Mutating a nanobody against a Burkholderiales DUF4258 protein

The starting design is a 124-residue nanobody (VHH) modelled against a DUF4258 domain-containing protein from Burkholderiales. Every structure here is a prediction, and every effect on binding is computed from those structures rather than measured. Residues are numbered sequentially along each chain, with no antibody numbering scheme.

Target sequence: MPRKPTKNQWETLIRHLSVESGSVFFTRHALARMRERQITRLQVLEVLQRGVIRREPEPDIKTGHTLCRMERAITGRNIGVVLALEDASAGAGIVVTALLIGE

Starting nanobody: QVQLVESGGGLVQPGGSLRLSCAASGFDFSKYFMNWVRQPPGKGLEWVSGILGSGDNDVYADSVEGRFTIIRDNDKKMVYLQMTSLKTEDTAVYYCAKDGLRALGGPRGGFKHEGQGTQVTVSS

Predicted structure:
Amino acid sequence: MPRKPTKNQWETLIRHLSVESGSVFFTRHALARMRERQITRLQVLEVLQRGVIRREPEPDIKTGHTLCRMERAITGRNIGVVLALEDASAGAGIVVTALLIGE
Amino acid sequence: QVQLVESGGGLVQPGGSLRLSCAASGFDFSKYFMNWVRQPPGKGLEWVSGILGSGDNDVYADSVEGRFTIIRDNDKKMVYLQMTSLKTEDTAVYYCAKDGLRALGGPRGGFKHEGQGTQVTVSS
């Protein structure tokens, strides 16, 4: 029986997905938020590749997916990226939003 | 038993529009990432679009972004694909699929379709 994934296991999965072309997808909502906040796709991928999880990942009761927030400071801005994952062995992730933390 | 029934395909000219429907039953619909995939003639399955259970988080393949819109109705257990600005390259059998995110982008991740699909033919 698999145990509850640790923060490190989620981070490892997310980093793996972020370096494979076609494994990270962006919702229309996320793209709109990125445009509003001047966050590029490359910055999102850098957050997913090199960021950390600081908040316990949350199951989304309506969908059954897990929402993970990766965080990284880039060019003086602390950027958060919320990624939806089916589980800790997911083959793809969906960026549901991106935000500026502390602004 | 899971059932997905696609409909709404047809013959259209380039630049035309169609709306595909998928009626779902036999599972807890709102819990699942729902997808459209298509099979062009002589080719394998190609992912087109997906939508998370909330209905506010839609994603698209680059080839259809800006032209297609995926919509779900959790009360009616329906998924739709509104297609506009159709091109001959969009010719395919279209299927809806309830497979999770794991099937979407993995190197082994083929989508599995349950229904017979609906044919879309874009031709002059």
């Amino acid at each position: 029986m698999p145990r509850k994934p640790t923060k490190n296991q989620w981070e490892t999965l997310i980093r793996h997905l972020s370096v494979e072309s076609g494994s990270v997808f962006f919702t229309r909502h996320a793209l709109a938020r990125m445009r509003e906040r001047q966050i590029t796709r490359l910055q999102v991928l850098e957050v997913l590749q090199r960021g950390v999880i600081r908040r316990e990942p949350e199951p989304d009761i309506k969908t059954g997916h897990t929402l993970c927030r990766m965080e990284r400071a880039i060019t003086g801005r602390n950027i958060g990226v919320v990624l939806a994952l089916e589980d800790a062995s997911a083959g793809a992730g969906i960026v549901v939003t991106a935000l500026l933390i502390g602004e | 038993q899971v059932q997905l029934v696609e409909s709404g395909g047809g013959l259209v000219q380039p630049g035309g529009s169609l709306r595909l429907s998928c009626a779902a039953s036999g599972f807890d619909f709102s819990k699942y990432f729902m997808n459209w995939v298509r099979q062009p003639p002589g080719k394998g399955l190609e992912w087109v679009s997906g939508i998370l259970g909330s209905g506010d988080n839609d994603v698209y393949a680059d080839s259809v972004e800006g032209r297609f819109t995926i919509i779900r109705d959790n009360d009616k257990k329906m998924v739709y694909l509104q297609m506009t600005s159709l091109k001959t390259e969009d010719t395919a059998v279209y299927y809806c699929a309830k497979d999770g995110l794991r099937a979407l982008g993995g190197p082994r991740g083929g989508f599995k379709h349950e229904g017979q699909g609906t044919q879309v033919t874009v031709s002059s």

The nanobody lies across a largely hydrophobic patch on the target's strands. Its Phe33 rests on target His65 and Ile94, Leu52 on His65, and Leu101 on Leu85, Glu86 and Ile94. Binder Trp47, Val59 and Leu104 gather around target Phe25. Val59 also meets target Thr27, while binder Asn57 lies against Thr27 and Val96.

Polar contacts border this patch. Target Arg28, in a helix, forms a salt bridge and a backbone-to-backbone hydrogen bond with binder Asp58, and a hydrogen bond with binder Tyr60. Binder Lys31 leans on target loop residue Lys62 and hydrogen-bonds to the backbone of Ile61. Binder Arg102 engages target Glu86, Asp87 and Ser89. This is the initial working design, and each step mutates the best design so far.

Step 1. Introducing phenylalanine in place of Asn57 decreases the binder's predicted affinity. The asparagine fits against target Thr27 and Val96, whereas the variant cannot be placed reliably on the target. A large ring may be too much for this space, though there is no dependable structure to confirm a clash. Asn57 stays.

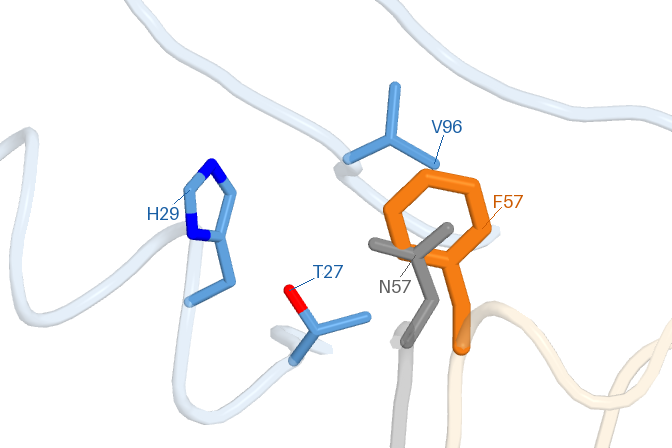
Phenylalanine (orange) in place of binder Asn57 (gray), with target Thr27, His29 and Val96 in blue. The close-ups each come from a single predicted structure, whose polar contacts are dashed; the text goes by what most predictions agree on, which may be fewer bonds.

Step 2. With lysine in place of Leu52, predicted affinity comes out behind that of the working design. Leucine lies against target His65, and the lysine variant has no well-defined binding position. One plausible cost is drawing a charged group out of water and into a mostly nonpolar contact. The mutation is dropped.

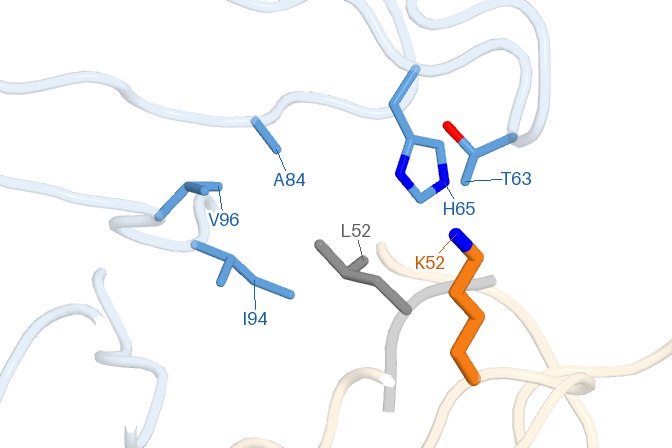
Lysine in place of binder Leu52, with target Thr63, His65, Ala84, Ile94 and Val96.

Step 3. The variant has glutamine in place of Leu52, alanine in place of Gly100 and serine in place of Gly105, and is predicted to bind more loosely than the working design. Beforehand, Leu52 contacts target His65, Gly100 grazes Glu86, and Gly105 grazes Gly22 and Ala92. Afterwards the docking is uncertain. Polarity at 52 or added bulk at either glycine could be responsible, and none of the three is kept.

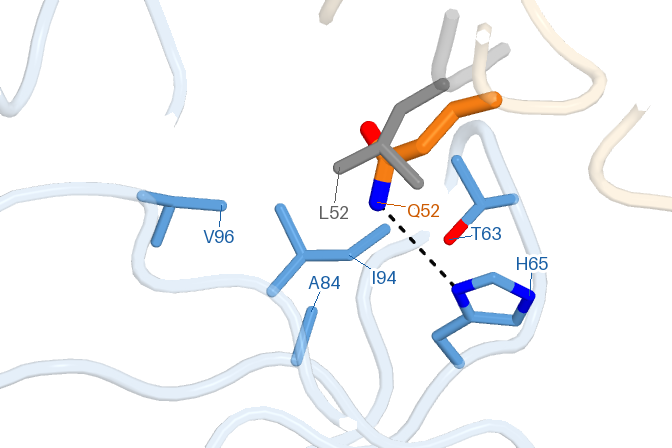
Glutamine in place of binder Leu52, with target Thr63, His65, Ala84, Ile94 and Val96.

Step 4. The binder receives valine in place of Leu52, and its computed affinity falls. The defined contact with target His65 gives way to an uncertain complex. Valine is hydrophobic too, but shorter and branched nearer the backbone, which suggests that leucine's reach and shape matter as well as its nonpolar character. Leu52 stays.

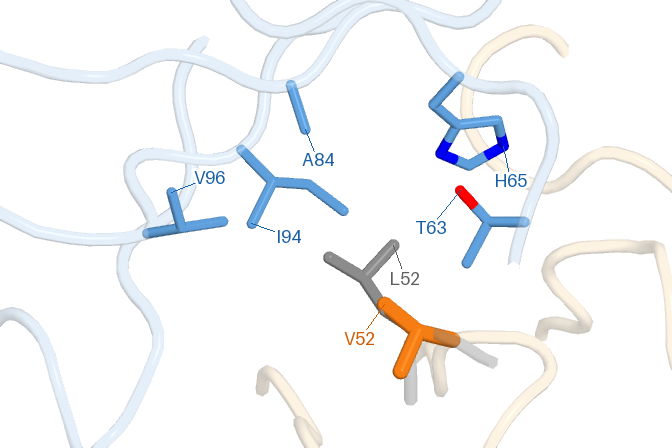
Valine in place of binder Leu52, with target Thr63, His65, Ala84, Ile94 and Val96.

Step 5. A binder with glycine in place of Lys31, valine in place of Phe33 and asparagine in place of Leu101 is a weaker predicted hit than the working design. The original residues hold the target loop at Ile61 and Lys62 and cover His65, Leu85, Glu86 and Ile94. The variant yields no trustworthy arrangement. Loss of nonpolar surface is a reasonable explanation, but the mutations cannot be judged separately. All are discarded.

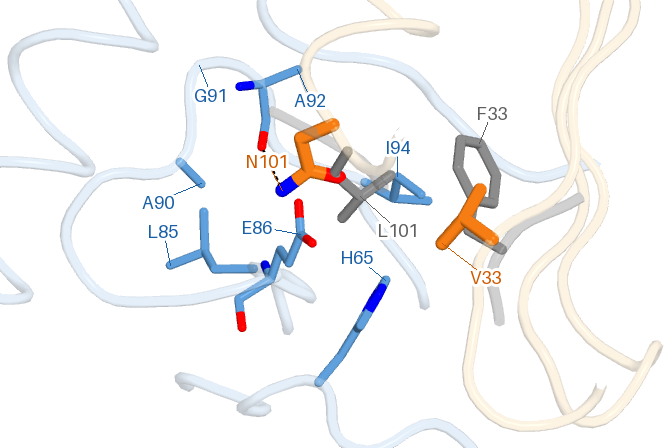
Asparagine in place of binder Leu101 and valine in place of Phe33, with target His65, Leu85, Glu86, Ala90, Gly91, Ala92 and Ile94.

Step 6. With alanine in place of Tyr32, glycine in place of Pro107 and proline in place of Gly110, predicted binding is stronger. Tyr32 only brushes target Thr63, and none of the new residues makes a lasting target contact. Elsewhere, binder Glu65 gains a salt bridge with target Arg28. Local contacts do not explain the gain, although exchanging glycine and proline could alter the shapes available to the binder's long third loop. All three mutations enter the working design.

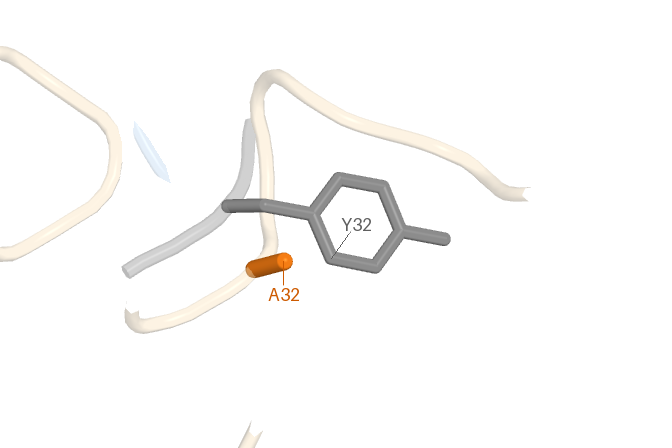
Alanine in place of binder Tyr32, with no target residue near enough to draw.

Step 7. Introducing histidine in place of Val59 sharply decreases predicted affinity. Valine sits against target Phe25 and Thr27, and with histidine the binder no longer finds a convincing position. The site probably suits a compact nonpolar side chain better than a larger, more polar ring. Val59 stays.

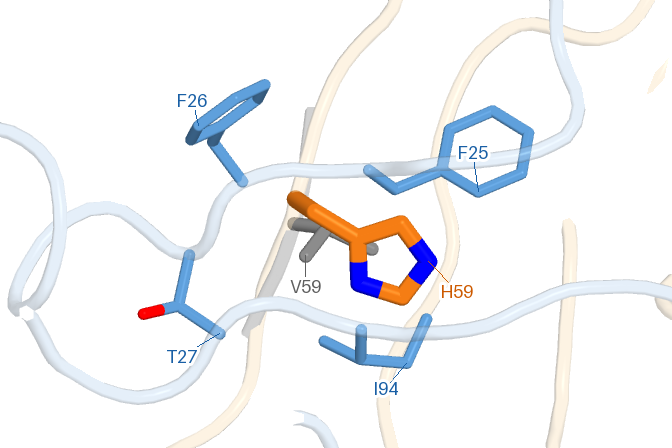
Histidine in place of binder Val59, with target Phe25, Phe26, Thr27 and Ile94.

Step 8. With arginine in place of Gly107, modelled affinity comes out about even with the working design. Glycine has no persistent target contact, while arginine reaches target loop residue Gly91. There seems to be room for a long side chain, but the added contact brings no clear benefit. Gly107 is retained.

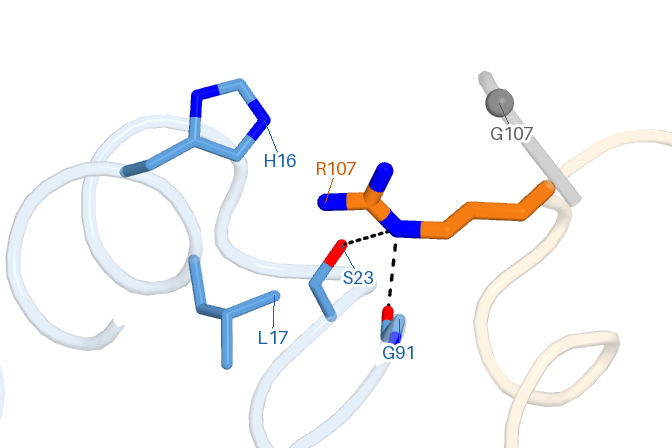
Arginine in place of binder Gly107, with the old binder overlaid on the new pose and target His16, Leu17, Ser23 and Gly91 shown.

Step 9. The variant has methionine in place of Phe33, and its expected affinity is roughly on par with the working design. Phenylalanine presses against target Ile94, which methionine only skims. At target Arg28, binder Tyr60 gains a hydrogen bond as binder Glu65 loses its salt bridge. The aromatic ring appears dispensable here when another sizeable hydrophobic group replaces it, but the working design keeps Phe33.

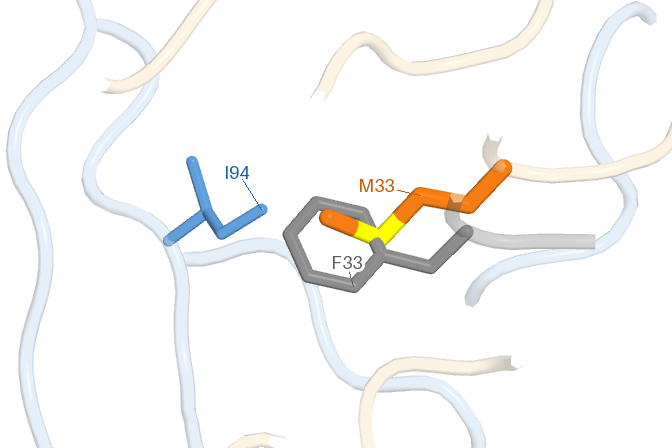
Methionine in place of binder Phe33, with target Ile94.

Step 10. The binder takes phenylalanine in place of Leu101, and its predicted affinity rises. In the working design Leu101 has only a glancing contact with target Ala92, whereas phenylalanine spreads over His65, Ala84, Leu85, Glu86 and Ile94. The binder shifts, bringing its Leu104 onto Ile94 too, while its Tyr60, Glu65 and Phe68 lose contacts with target Arg28. Fuller coverage of the strands by the broad ring seems to outweigh those losses. Phe101 is carried forward.

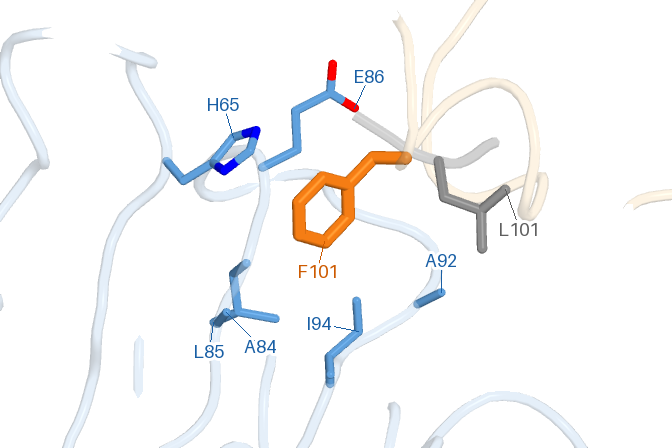
Phenylalanine in place of binder Leu101, with the old binder overlaid on the new pose and target His65, Ala84, Leu85, Glu86, Ala92 and Ile94 shown.

Step 11. A binder with arginine in place of Lys31, glycine in place of Asp56 and serine in place of Gly100 is a weaker predicted hit than the working design. Lysine's packing against target Lys62 becomes light contact along Ile61 to Gly64. Gly56 grazes target Thr27 and His29, and Ser100 grazes Glu86. Binder Asp58 loses its packing and salt bridge with target Arg28, which instead meets binder Tyr60, Phe68 and Thr69. That exchange may be unfavorable, but this step cannot assign it to one mutation. The set is dropped.

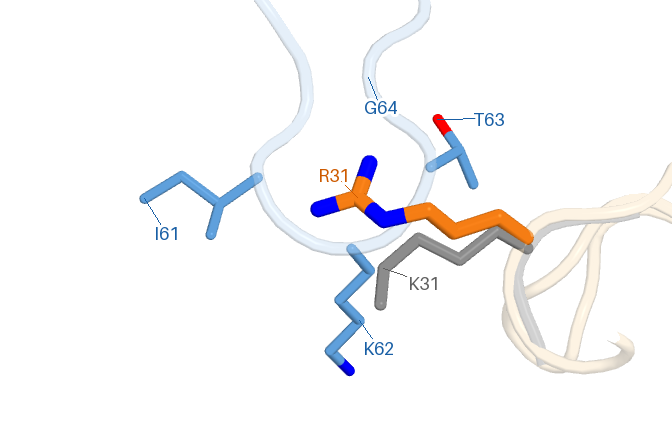
Arginine in place of binder Lys31, with the old binder overlaid on the new pose and target Ile61, Lys62, Thr63 and Gly64 shown.

Step 12. With glycine in place of Asp56 as the only mutation, predicted binding is weaker. A faint contact with target His29 disappears. Meanwhile binder Tyr60 and Phe68 gain contacts with target Arg28, and binder Arg102 gains a salt bridge with Asp87. These changes do not account for the decline. Glycine may loosen the binder's loop without, in this setting, earning a contact in return. Asp56 stays.

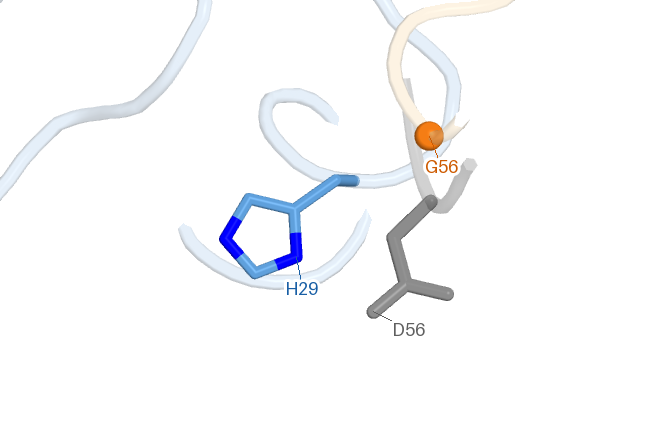
Glycine in place of binder Asp56, with target His29.

Step 13. Introducing serine in place of Gly100, on its own, greatly decreases predicted affinity. Glycine has no regular target partner, and serine just reaches Glu86. Binder Val59 and Tyr60 gain packing against target Ile94 and Arg28 respectively, so the contacts leave the loss unexplained. Every variant with alanine or serine at 100 has fared worse, suggesting that the loop needs glycine's small size or backbone freedom. Gly100 stays.

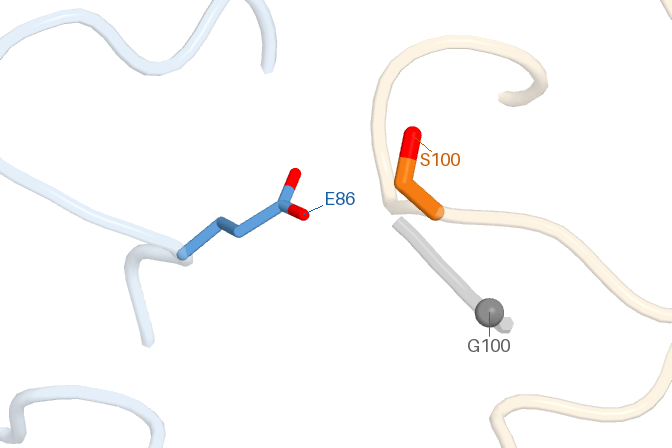
Serine in place of binder Gly100, with target Glu86.

Step 14. With arginine in place of Lys31, alanine in place of Gly53, and glycine in place of both Asp56 and Asn57, predicted affinity comes out far ahead of the working design. Position 31 trades packing against target Lys62 for a hydrogen bond to the Ile61 backbone, and Ala53 brushes Lys62 and Thr63. Gly56 forms a backbone-to-backbone hydrogen bond with target His29, while Gly57 keeps only a light touch on Thr27. The backbone of binder Phe101 also gains a hydrogen bond to target Glu86. Since Gly56 is unfavorable alone, and also alongside Arg31 and Ser100, its effect appears to depend on its neighbors. Adjacent glycines may let the loop approach the target helix, but no single mutation can be credited. All four are carried forward.

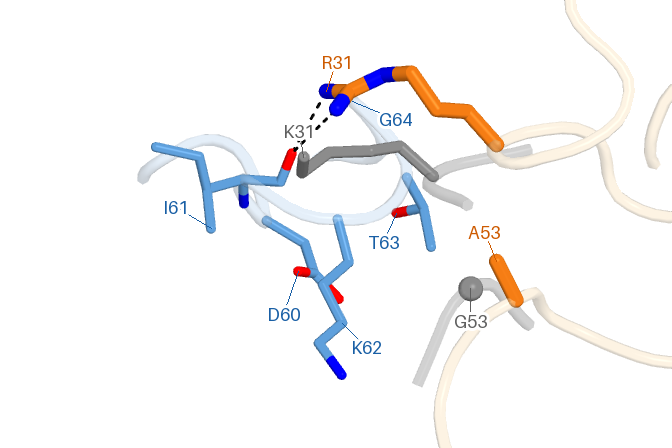
Arginine in place of binder Lys31 and alanine in place of Gly53, with target Asp60, Ile61, Lys62, Thr63 and Gly64.

Step 15. The variant has glutamine in place of both Gly56 and Asp58, plus asparagine in place of Gly105, and is predicted to bind far more loosely than the working design. Beforehand, Gly56 and Asp58 pair with the target backbone at His29 and Arg28, and Gly105 grazes Gly91. The variant's placement is unresolved. Neutral glutamine cannot reproduce the salt bridge from Asp58 to Arg28, and replacing the glycines may distort their loops, but these effects cannot be separated. None is kept.

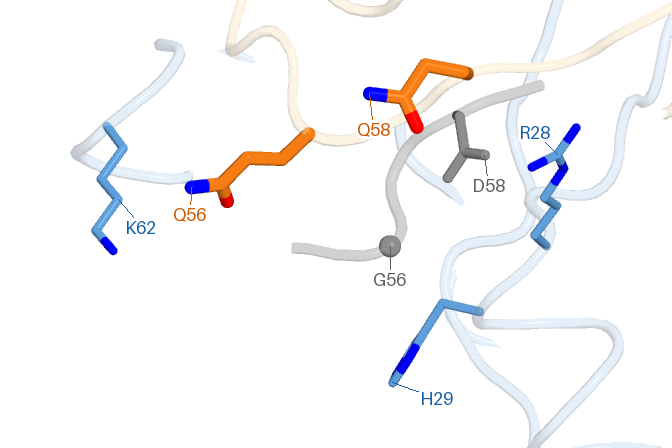
Glutamine in place of binder Asp58 and Gly56, with target Arg28, His29 and Lys62.

Step 16. The binder receives glutamate in place of Arg108, and its computed affinity falls. Neither residue touches the target consistently, so direct contacts offer no explanation. Reversing the charge could affect loop shape or longer-range electrostatics. Arg108 stays.

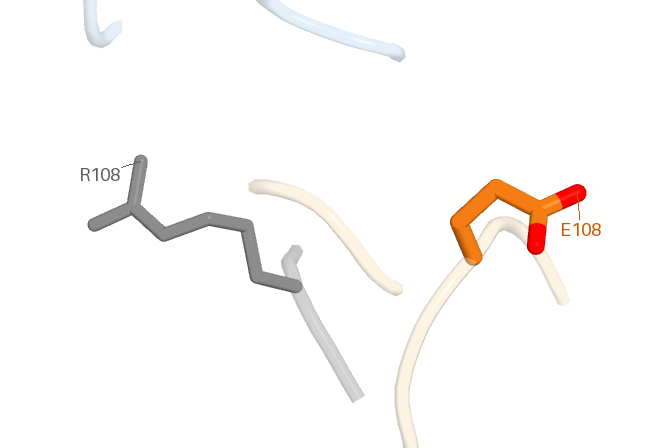
Glutamate in place of binder Arg108, with the old binder overlaid on the new pose and no target residue near enough to draw.

Step 17. A binder with threonine in place of Phe101 is a much weaker predicted hit than the working design. Threonine still meets target Ile94 but gives up the packing against His65, Ala84, Leu85 and Glu86, along with the backbone hydrogen bond to Glu86. Binder Asp58 also loses its salt bridge with target Arg28. New polar contacts, from binder Thr69 to Arg28 and from binder Arg102 to Asp87 and Ser89, apparently cannot make up for uncovering the strands. Phe101 stays.

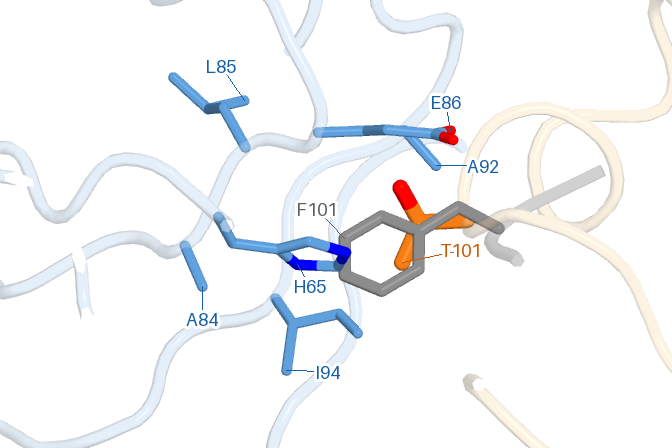
Threonine in place of binder Phe101, with target His65, Ala84, Leu85, Glu86, Ala92 and Ile94.

The best design overall comes from step 14. It differs from the start by Arg31, Ala32, Ala53, Gly56, Gly57, Phe101, Gly107 and Pro110. Its interface is modelled with confidence, and its predicted binding is far stronger than that of the starting nanobody.

Final nanobody: QVQLVESGGGLVQPGGSLRLSCAASGFDFSRAFMNWVRQPPGKGLEWVSGILASGGGDVYADSVEGRFTIIRDNDKKMVYLQMTSLKTEDTAVYYCAKDGFRALGGGRGPFKHEGQGTQVTVSS

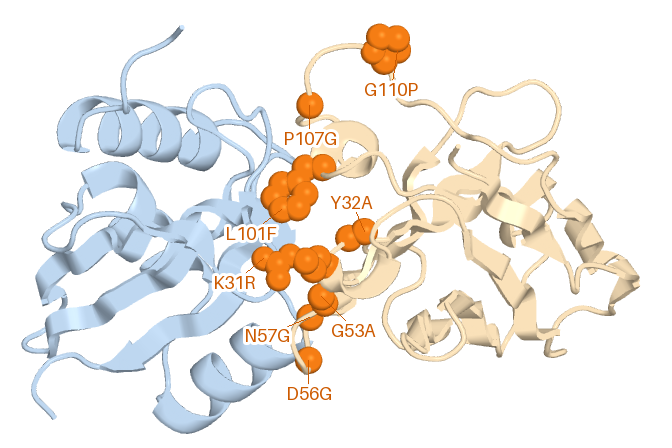
The whole final complex, with the target in pale blue, the binder in pale orange and side chains that differ from the start as orange spheres.

Against this target, the predictions favor broad hydrophobic coverage of the strands. The clearest case is binder position 101, where phenylalanine spans target His65, Ala84, Leu85, Glu86 and Ile94 and outperforms leucine and threonine. Binder Phe33, Leu52 and Leu104 join it around Ile94, while Trp47 and Leu104 cover target Phe25. Leucine is preferred at 52, compact valine suits 59 beside target Thr27, and 33 tolerates methionine. Trp47 and Leu104 are never varied, so their importance rests on contacts alone.

At the edges, the predictions favor an acidic Asp58 facing target Arg28, together with hydrogen bonds to the target backbone: from binder Arg31 to Ile61, Gly56 to His29, Asp58 to Arg28, and Gly106 to Gly91. Arg31, Ala53, Gly56 and Gly57 are supported only as a set. The predictions disfavor bulky rings at binder positions 57 and 59, shorter or polar residues at 52, a side chain at 100, a small polar residue at 101, charge reversal at 108, and glycine at 56 without its accompanying mutations.